# A nanobody against a methyltransferase DNA-binding domain

How can a binder cover exposed hydrophobic side chains while also satisfying the charged and polar groups around them? This site, a helix and its neighboring loops, poses that problem. The target is a Cellvibrionaceae protein annotated as containing a methylated-DNA-[protein]-cysteine S-methyltransferase DNA-binding domain, and the binder is a nanobody (VHH).

Target sequence: MINSHPHSHKKSEPPTEPISKEEALYLALSKIPKGKVITYGDLATLAGRPGAARWAGTMLKRLPKDTTLPWHRVINSHGTLSLREYTHRIELQRARLQEEGILFKGDKIPLSIYRW

Starting nanobody: QVQLQESGGGLVAAGGSLRLSCAASGNIFILFTMGWYRQAPGKERELVASIDFLGSTKYADSVKGRFTISRDNAKNTVYLAMASLKPEDTAVYYCAAVRNLKLSLSSIREEDYKYWGQGTQVTVSS

Modelled complex:
């Protein structure tokens, strides 16, 4: 279950600051369980920007290389890993998902089994 | 706007233990990376321990194995459990916070922390 971020309405106590869509994206990212994956579109939707899969991908590319956020659990809608020029990241991503117990079918992850 | 309030400091004999607490205002505590810093008189403030929103931790070499940082997101509180205290641990201890989920603990520097508590004195007698 994915927790919703609070609305921007202020309460008498404690004050609730609005959560930006970038913050909502990183919070949603942090909650993806070991052994599960989501798509870039799923991540964008959880962040409050349905249809913004490209934006979600951009936000993940901004992460520093030593991030503790589980970017490796985000894949494309076809069940495959990133297709871009980050070949060394694809090998790392595959290794981490395999270590978490995901069984690949060739270059694809069966979304019916592993999609959170 | 975040306010941080430290508590739990005091005087303790060498070899003793203390537990510091830092209560944070607001309901966005889970977005914060939290740090404990300390400053002895005449010395530069130094990182003691930090913890990110995922619960990953970092410790100064001088406190590894003796101090434990932890967080309780339901209570908006971060803790520093200090054991095997030494006179050189004597300092004012400050709680600090930064609202930034994308940085790793190794990338966060003291100047990145935006919110700071007032500090609590820890004095370890020989």
């Amino acid at each position: 279950m994915i927790n919703s971020h609070p609305h921007s309405h202020k309460k008498s106590e404690p004050p609730t600051e609005p959560i930006s869509k970038e913050e909502a994206l990183y919070l949603a990212l942090s909650k993806i369980p070991k052994g599960k994956v989501i798509t870039y579109g799923d991540l964008a939707t959880l962040a409050g920007r349905p249809g913004a899969a490209r934006w979600a991908g951009t936000m993940l590319k901004r992460l520093p290389k030593d991030t503790t956020l589980p970017w490796h659990r985000v894949i494309n809608s076809h069940g495959t890993l990133s297709l871009r020029e980050y070949t060394h990241r694809i090998e790392l991503q595959r290794a981490r998902l395999q270590e978490e117990g995901i069984l690949f079918k060739g270059d694809k992850i069966p979304l019916s089994i592993y999609r959170w | 706007q975040v306010q941080l309030q430290e508590s739990g400091g005091g005087l303790v004999a060498a070899g003793g233990s203390l537990r510091l607490s830092c209560a944070a205002s607001g309901n966005i505590f889970i977005l914060f990376t939290m740090g404990w810093y300390r400053q002895a008189p005449g010395k530069e403030r130094e990182l003691v321990a930090s913890i990110d929103f995922l619960g990953s931790t970092k410790y100064a070499d001088s406190v590894k194995g003796r101090f434990t940082i932890s967080r309780d997101n339901a209570k908006n509180t971060v803790y520093l459990a200090m054991a095997s205290l030494k006179p050189e641990d004597t300092a004012v201890y400050y709680c600090a916070a930064v609202r930034n989920l994308k940085l790793s603990l190794s990338s966060i520097r003291e100047e990145d922390y935006k919110y700071w508590g007032q500090g609590t004195q820890v004095t370890v007698s020989s």

All structures and binding effects here are computed predictions, not experimental measurements. Numbering runs sequentially along each chain, without an antibody scheme. Each mutant is made from, and compared with, the best design so far, called the template. Mutations are always in the binder.

## Where CDR3 and CDR2 meet the target

Q: What does p.Arg99His in CDR3 do?

A: It is predicted to weaken binding. Arg99 forms salt bridges with target Glu17 and Glu23 and hydrogen-bonds to the target's Pro18 backbone. The mutant cannot be placed reliably. Histidine is shorter and mostly neutral, so it probably cannot replace those interactions.

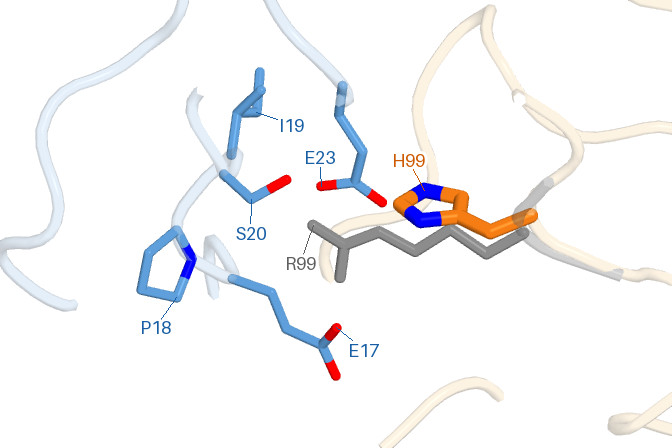
The p.Arg99His mutant is overlaid on the template pose near target Glu17, Pro18 and Glu23, with the old side chain gray, the new one orange and target residues blue. Only one of the repeated predictions is pictured each time, with dashes for its possible hydrogen bonds; the text goes by what most predictions agree on, which may be fewer bonds.

Q: How does p.Phe53His in CDR2 fare?

A: Predicted affinity is higher, and this mutant becomes the template. Phe53 rests against target Ser30 and Leu69, whereas His53 only grazes them. Binder Asn27 gains a hydrogen bond to the target's Glu17 backbone. A smaller, polar ring may suit the serine's surroundings, though the local contacts do not clearly explain the gain.

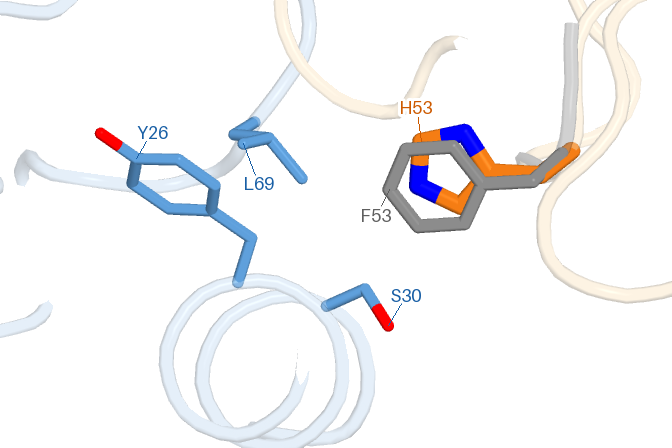
The p.Phe53His site is shown with target Tyr26, Ser30 and Leu69.

Q: What follows from reversing a CDR3 charge with p.Arg99Glu?

A: The predicted effect is strongly negative. Arginine's bonds to target Glu17, Pro18 and Glu23 give way to an uncertain pose. A carboxylate cannot donate the backbone hydrogen bond and would be expected to repel the glutamates.

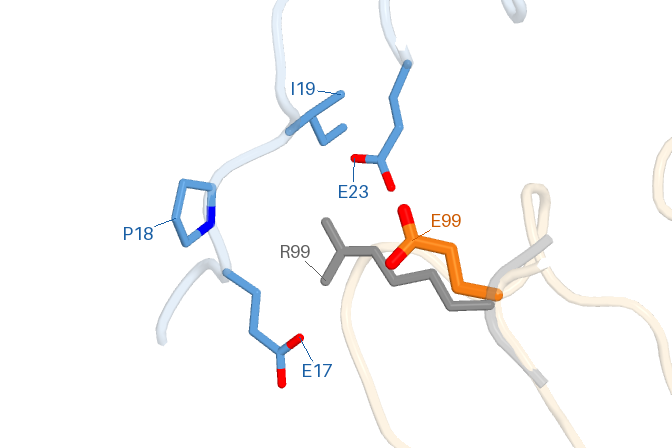
The p.Arg99Glu mutant is overlaid on the template pose beside target Glu17, Pro18 and Glu23.

## Along the CDR3 loop

Q: What is the effect of p.Ser104Asn?

A: Predicted affinity is essentially unchanged, so serine stays. Ser104 touches and hydrogen-bonds to target Asp66. Asn104 does the same, adding contact with target Thr67 and hydrogen bonds to the Asp66 and Thr68 backbone. However, binder Leu54 leaves target Thr68 and Leu69, and binder Ser107 loses its bond to Asp66. Gains and losses may cancel.

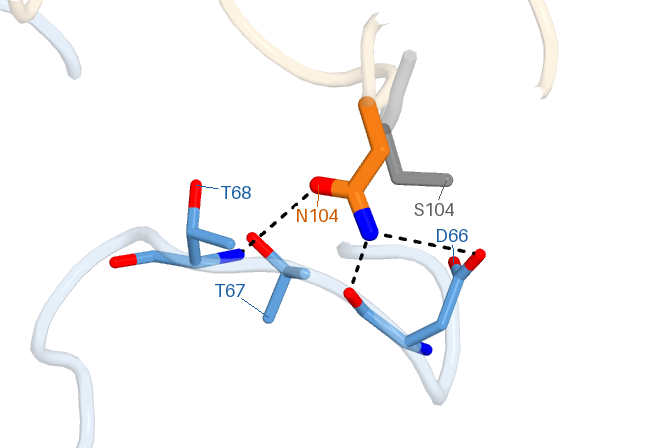
The p.Ser104Asn site is shown with target Asp66, Thr67 and Thr68.

Q: How does the complex respond to p.Leu101His?

A: The mutation is predicted to destabilize it greatly. Leu101 lies against Glu23, Tyr26 and Leu27 on the target helix, while the mutant has no dependable pose. A polar imidazole is probably a poor substitute for leucine on this largely greasy patch.

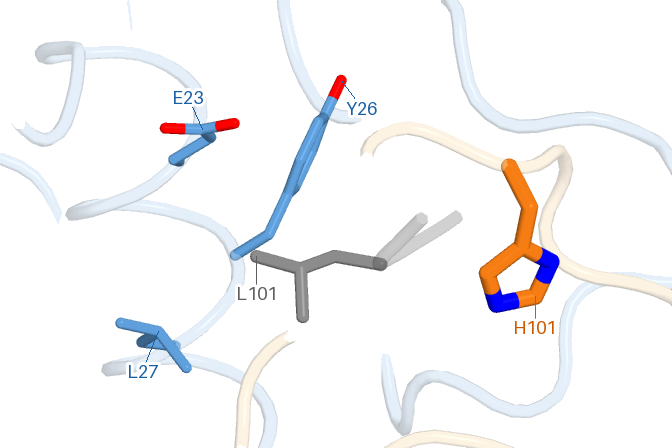
The p.Leu101His mutant is overlaid on the template pose by target Glu23, Tyr26 and Leu27.

Q: What happens with p.Lys102Ala?

A: It is predicted to strengthen binding greatly and is carried forward. Lys102 forms a salt bridge with target Glu22, contacts target Tyr26 and Pro64, and hydrogen-bonds through its backbone to target Thr67. Alanine keeps all but the salt bridge. Binder His53 gains a hydrogen bond to target Ser30, while binder Leu54 loses target Thr68 and Leu69, and binder Leu101 loses target Glu23. Fitting a long, charged chain here may cost more than its salt bridge repays.

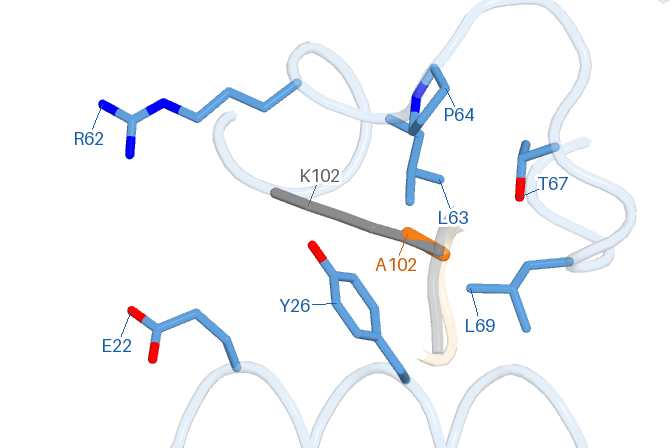
The p.Lys102Ala site is shown with target Glu22, Tyr26, Pro64 and Thr67.

Q: What does p.Ser104Lys do?

A: This mutant is far inferior by the score. Serine hydrogen-bonds to target Asp66, but with lysine no trustworthy pose emerges, despite the complementary charge. Since asparagine is tolerated, the position seems to suit a short, neutral hydrogen-bonding group.

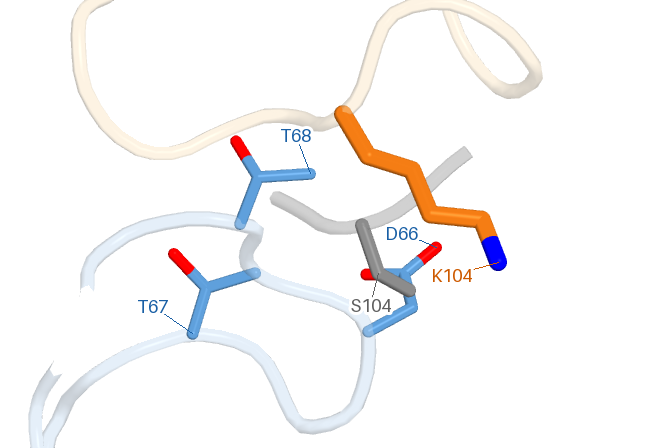
The p.Ser104Lys site is shown with target Asp66, Thr67 and Thr68.

Q: What comes of removing a side chain with p.Arg99Gly?

A: Predicted affinity is much lower, and the pose is unresolved. Glycine has nothing to replace arginine's bonds to target Glu17, Glu23 and Pro18. This suggests that arginine contributes actively, and that the earlier substitutions here do more than introduce an awkward group.

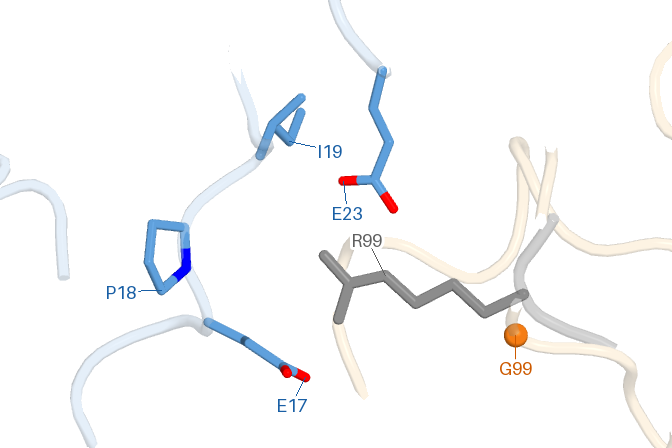
The p.Arg99Gly mutant is overlaid on the template pose near target Glu17, Pro18 and Glu23.

## Around the target's Asp66–Thr68 loop

Q: How does p.Asp52Lys in CDR2 compare?

A: The predicted effect is positive, and the template now carries it alongside His53 and Ala102. Both aspartate and lysine merely brush target Thr68. Binder Leu31 loses contact with target Leu27, and binder Ser107 loses its hydrogen bond to target Asp66. These contacts do not explain the improvement, although a more positive binder might suit this acidic site.

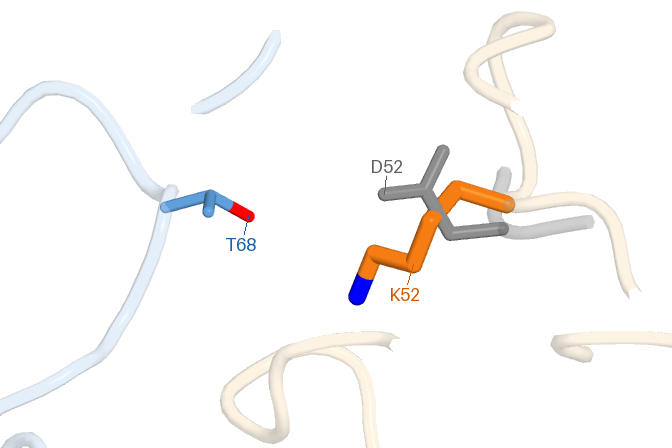
The p.Asp52Lys site is shown with target Thr68.

Q: What about p.Ser107Trp in CDR3?

A: It is predicted to weaken binding severely. Ser107 hardly reaches target Asp66, whereas tryptophan presses against it and forms a hydrogen bond. Binder Leu101 regains target Glu23, but binder Leu31 loses target Ile19. The bulky ring may shield the aspartate from water or disturb the fit elsewhere, so added contact need not help.

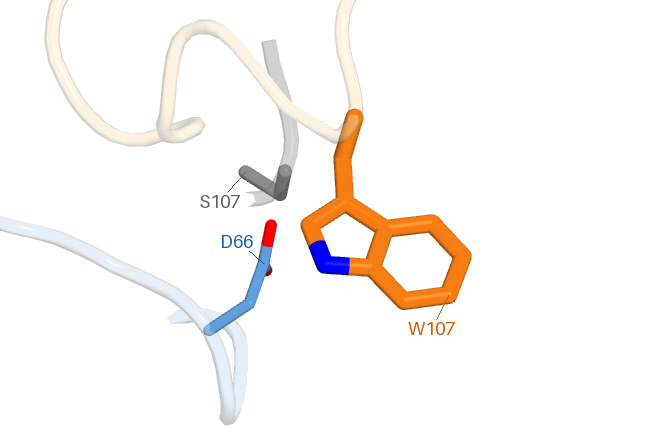
The p.Ser107Trp site is shown with target Asp66.

## CDR3, from the target helix outward

Q: What does p.Ala102Met change?

A: Predicted affinity falls sharply. Methionine retains contact with target Tyr26 and Pro64 and reaches Leu63, but the pose shifts. The backbone hydrogen bond to target Thr67 disappears, as does binder Arg99's bond to target Pro18. The longer chain seems to be accommodated by displacing the binder.

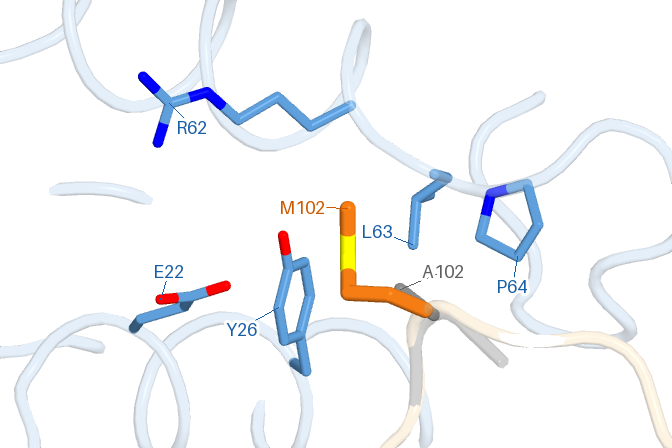
The p.Ala102Met site is shown with the template overlaid on the new pose, near target Tyr26, Leu63 and Pro64.

Q: How does p.Leu101His fare on the present template?

A: Again it is predicted to destabilize the complex greatly. Leucine here covers target Tyr26 and Leu27, and histidine leaves the pose uncertain. The same result in both backgrounds supports a need for nonpolar packing.

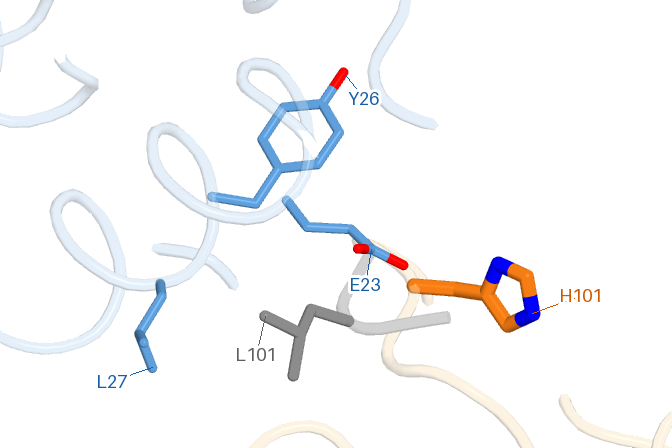
The p.Leu101His mutant is overlaid on the current template pose beside target Glu23, Tyr26 and Leu27.

Q: What is the result of p.Ala102Tyr?

A: The mutant is inferior by the score. Tyrosine keeps alanine's contacts with target Tyr26, Pro64 and Thr67 and adds Leu63 and Leu69. Binder Leu101 regains target Glu23, and binder Ser107 bonds to target Asp66 again. The extra contacts leave the decline unexplained, though crowding is plausible. Keeping the Thr67 bond may be why tyrosine costs less than methionine.

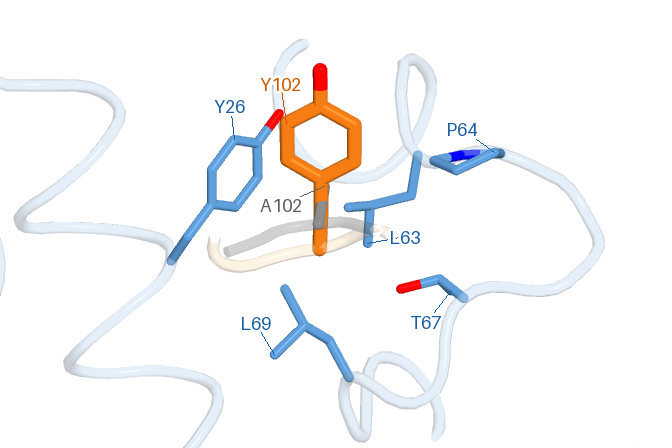
The p.Ala102Tyr site is shown with target Tyr26, Leu63, Pro64, Thr67 and Leu69.

Q: What does p.Arg99Ser do?

A: The predicted effect is strongly negative, with no reliable placement of the binder. In this template, arginine bonds to target Glu23 and the Pro18 backbone. Serine can donate a hydrogen bond, but presumably lacks the necessary reach and charge.

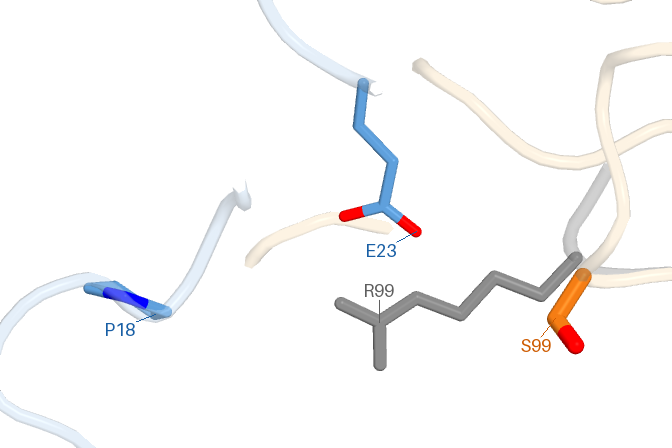
The p.Arg99Ser mutant is overlaid on the template pose beside target Pro18 and Glu23.

Q: And the same exchange farther along CDR3, p.Arg109Ser?

A: The predicted effect is neutral, and the template stays. Neither residue makes a lasting contact with the target. Arginine's value at position 99 therefore appears to come from its particular partners.

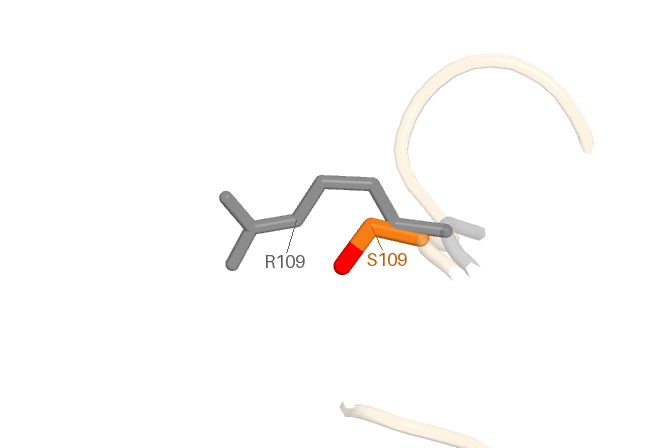
The p.Arg109Ser site is shown, with no target residue close enough to draw.

## What the target wants

The best design combines p.Asp52Lys, p.Phe53His and p.Lys102Ala. It is far superior to the starting nanobody by the score, and its interface is modelled with confidence.

Final nanobody: QVQLQESGGGLVAAGGSLRLSCAASGNIFILFTMGWYRQAPGKERELVASIKHLGSTKYADSVKGRFTISRDNAKNTVYLAMASLKPEDTAVYYCAAVRNLALSLSSIREEDYKYWGQGTQVTVSS

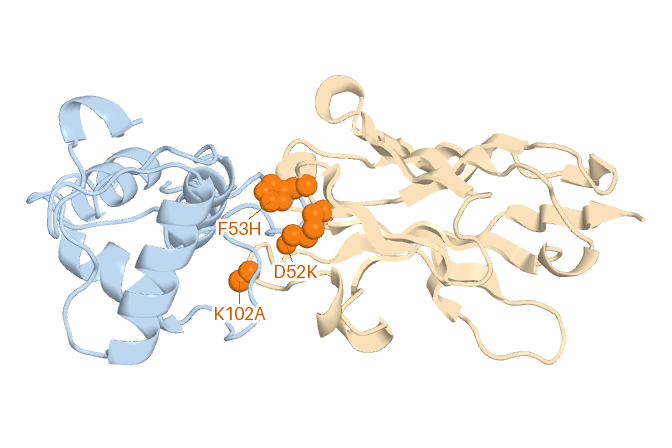
The final complex is shown with the target pale blue, the binder pale orange and the side chains of p.Asp52Lys, p.Phe53His and p.Lys102Ala as orange spheres.

The predictions favor a CDR3 with arginine at 99 to engage target Glu23 and Pro18, and leucine at 101 to cover target Tyr26 and Leu27. They prefer a small alanine at 102 against target Tyr26 and Pro64, with its backbone bonded to Thr67, and serine or asparagine at 104 for target Asp66.

In CDR2, they favor histidine at 53 beside target Ser30 and, for less clear reasons, lysine at 52. Binder Ile30, Leu31 and Leu54 complete the modelled packing on target Ile19 and the helix, although their identities remain untested.

The predictions argue against replacing Arg99, putting histidine at 101, or placing long or bulky side chains at 102, 104 or 107, even where these add contacts.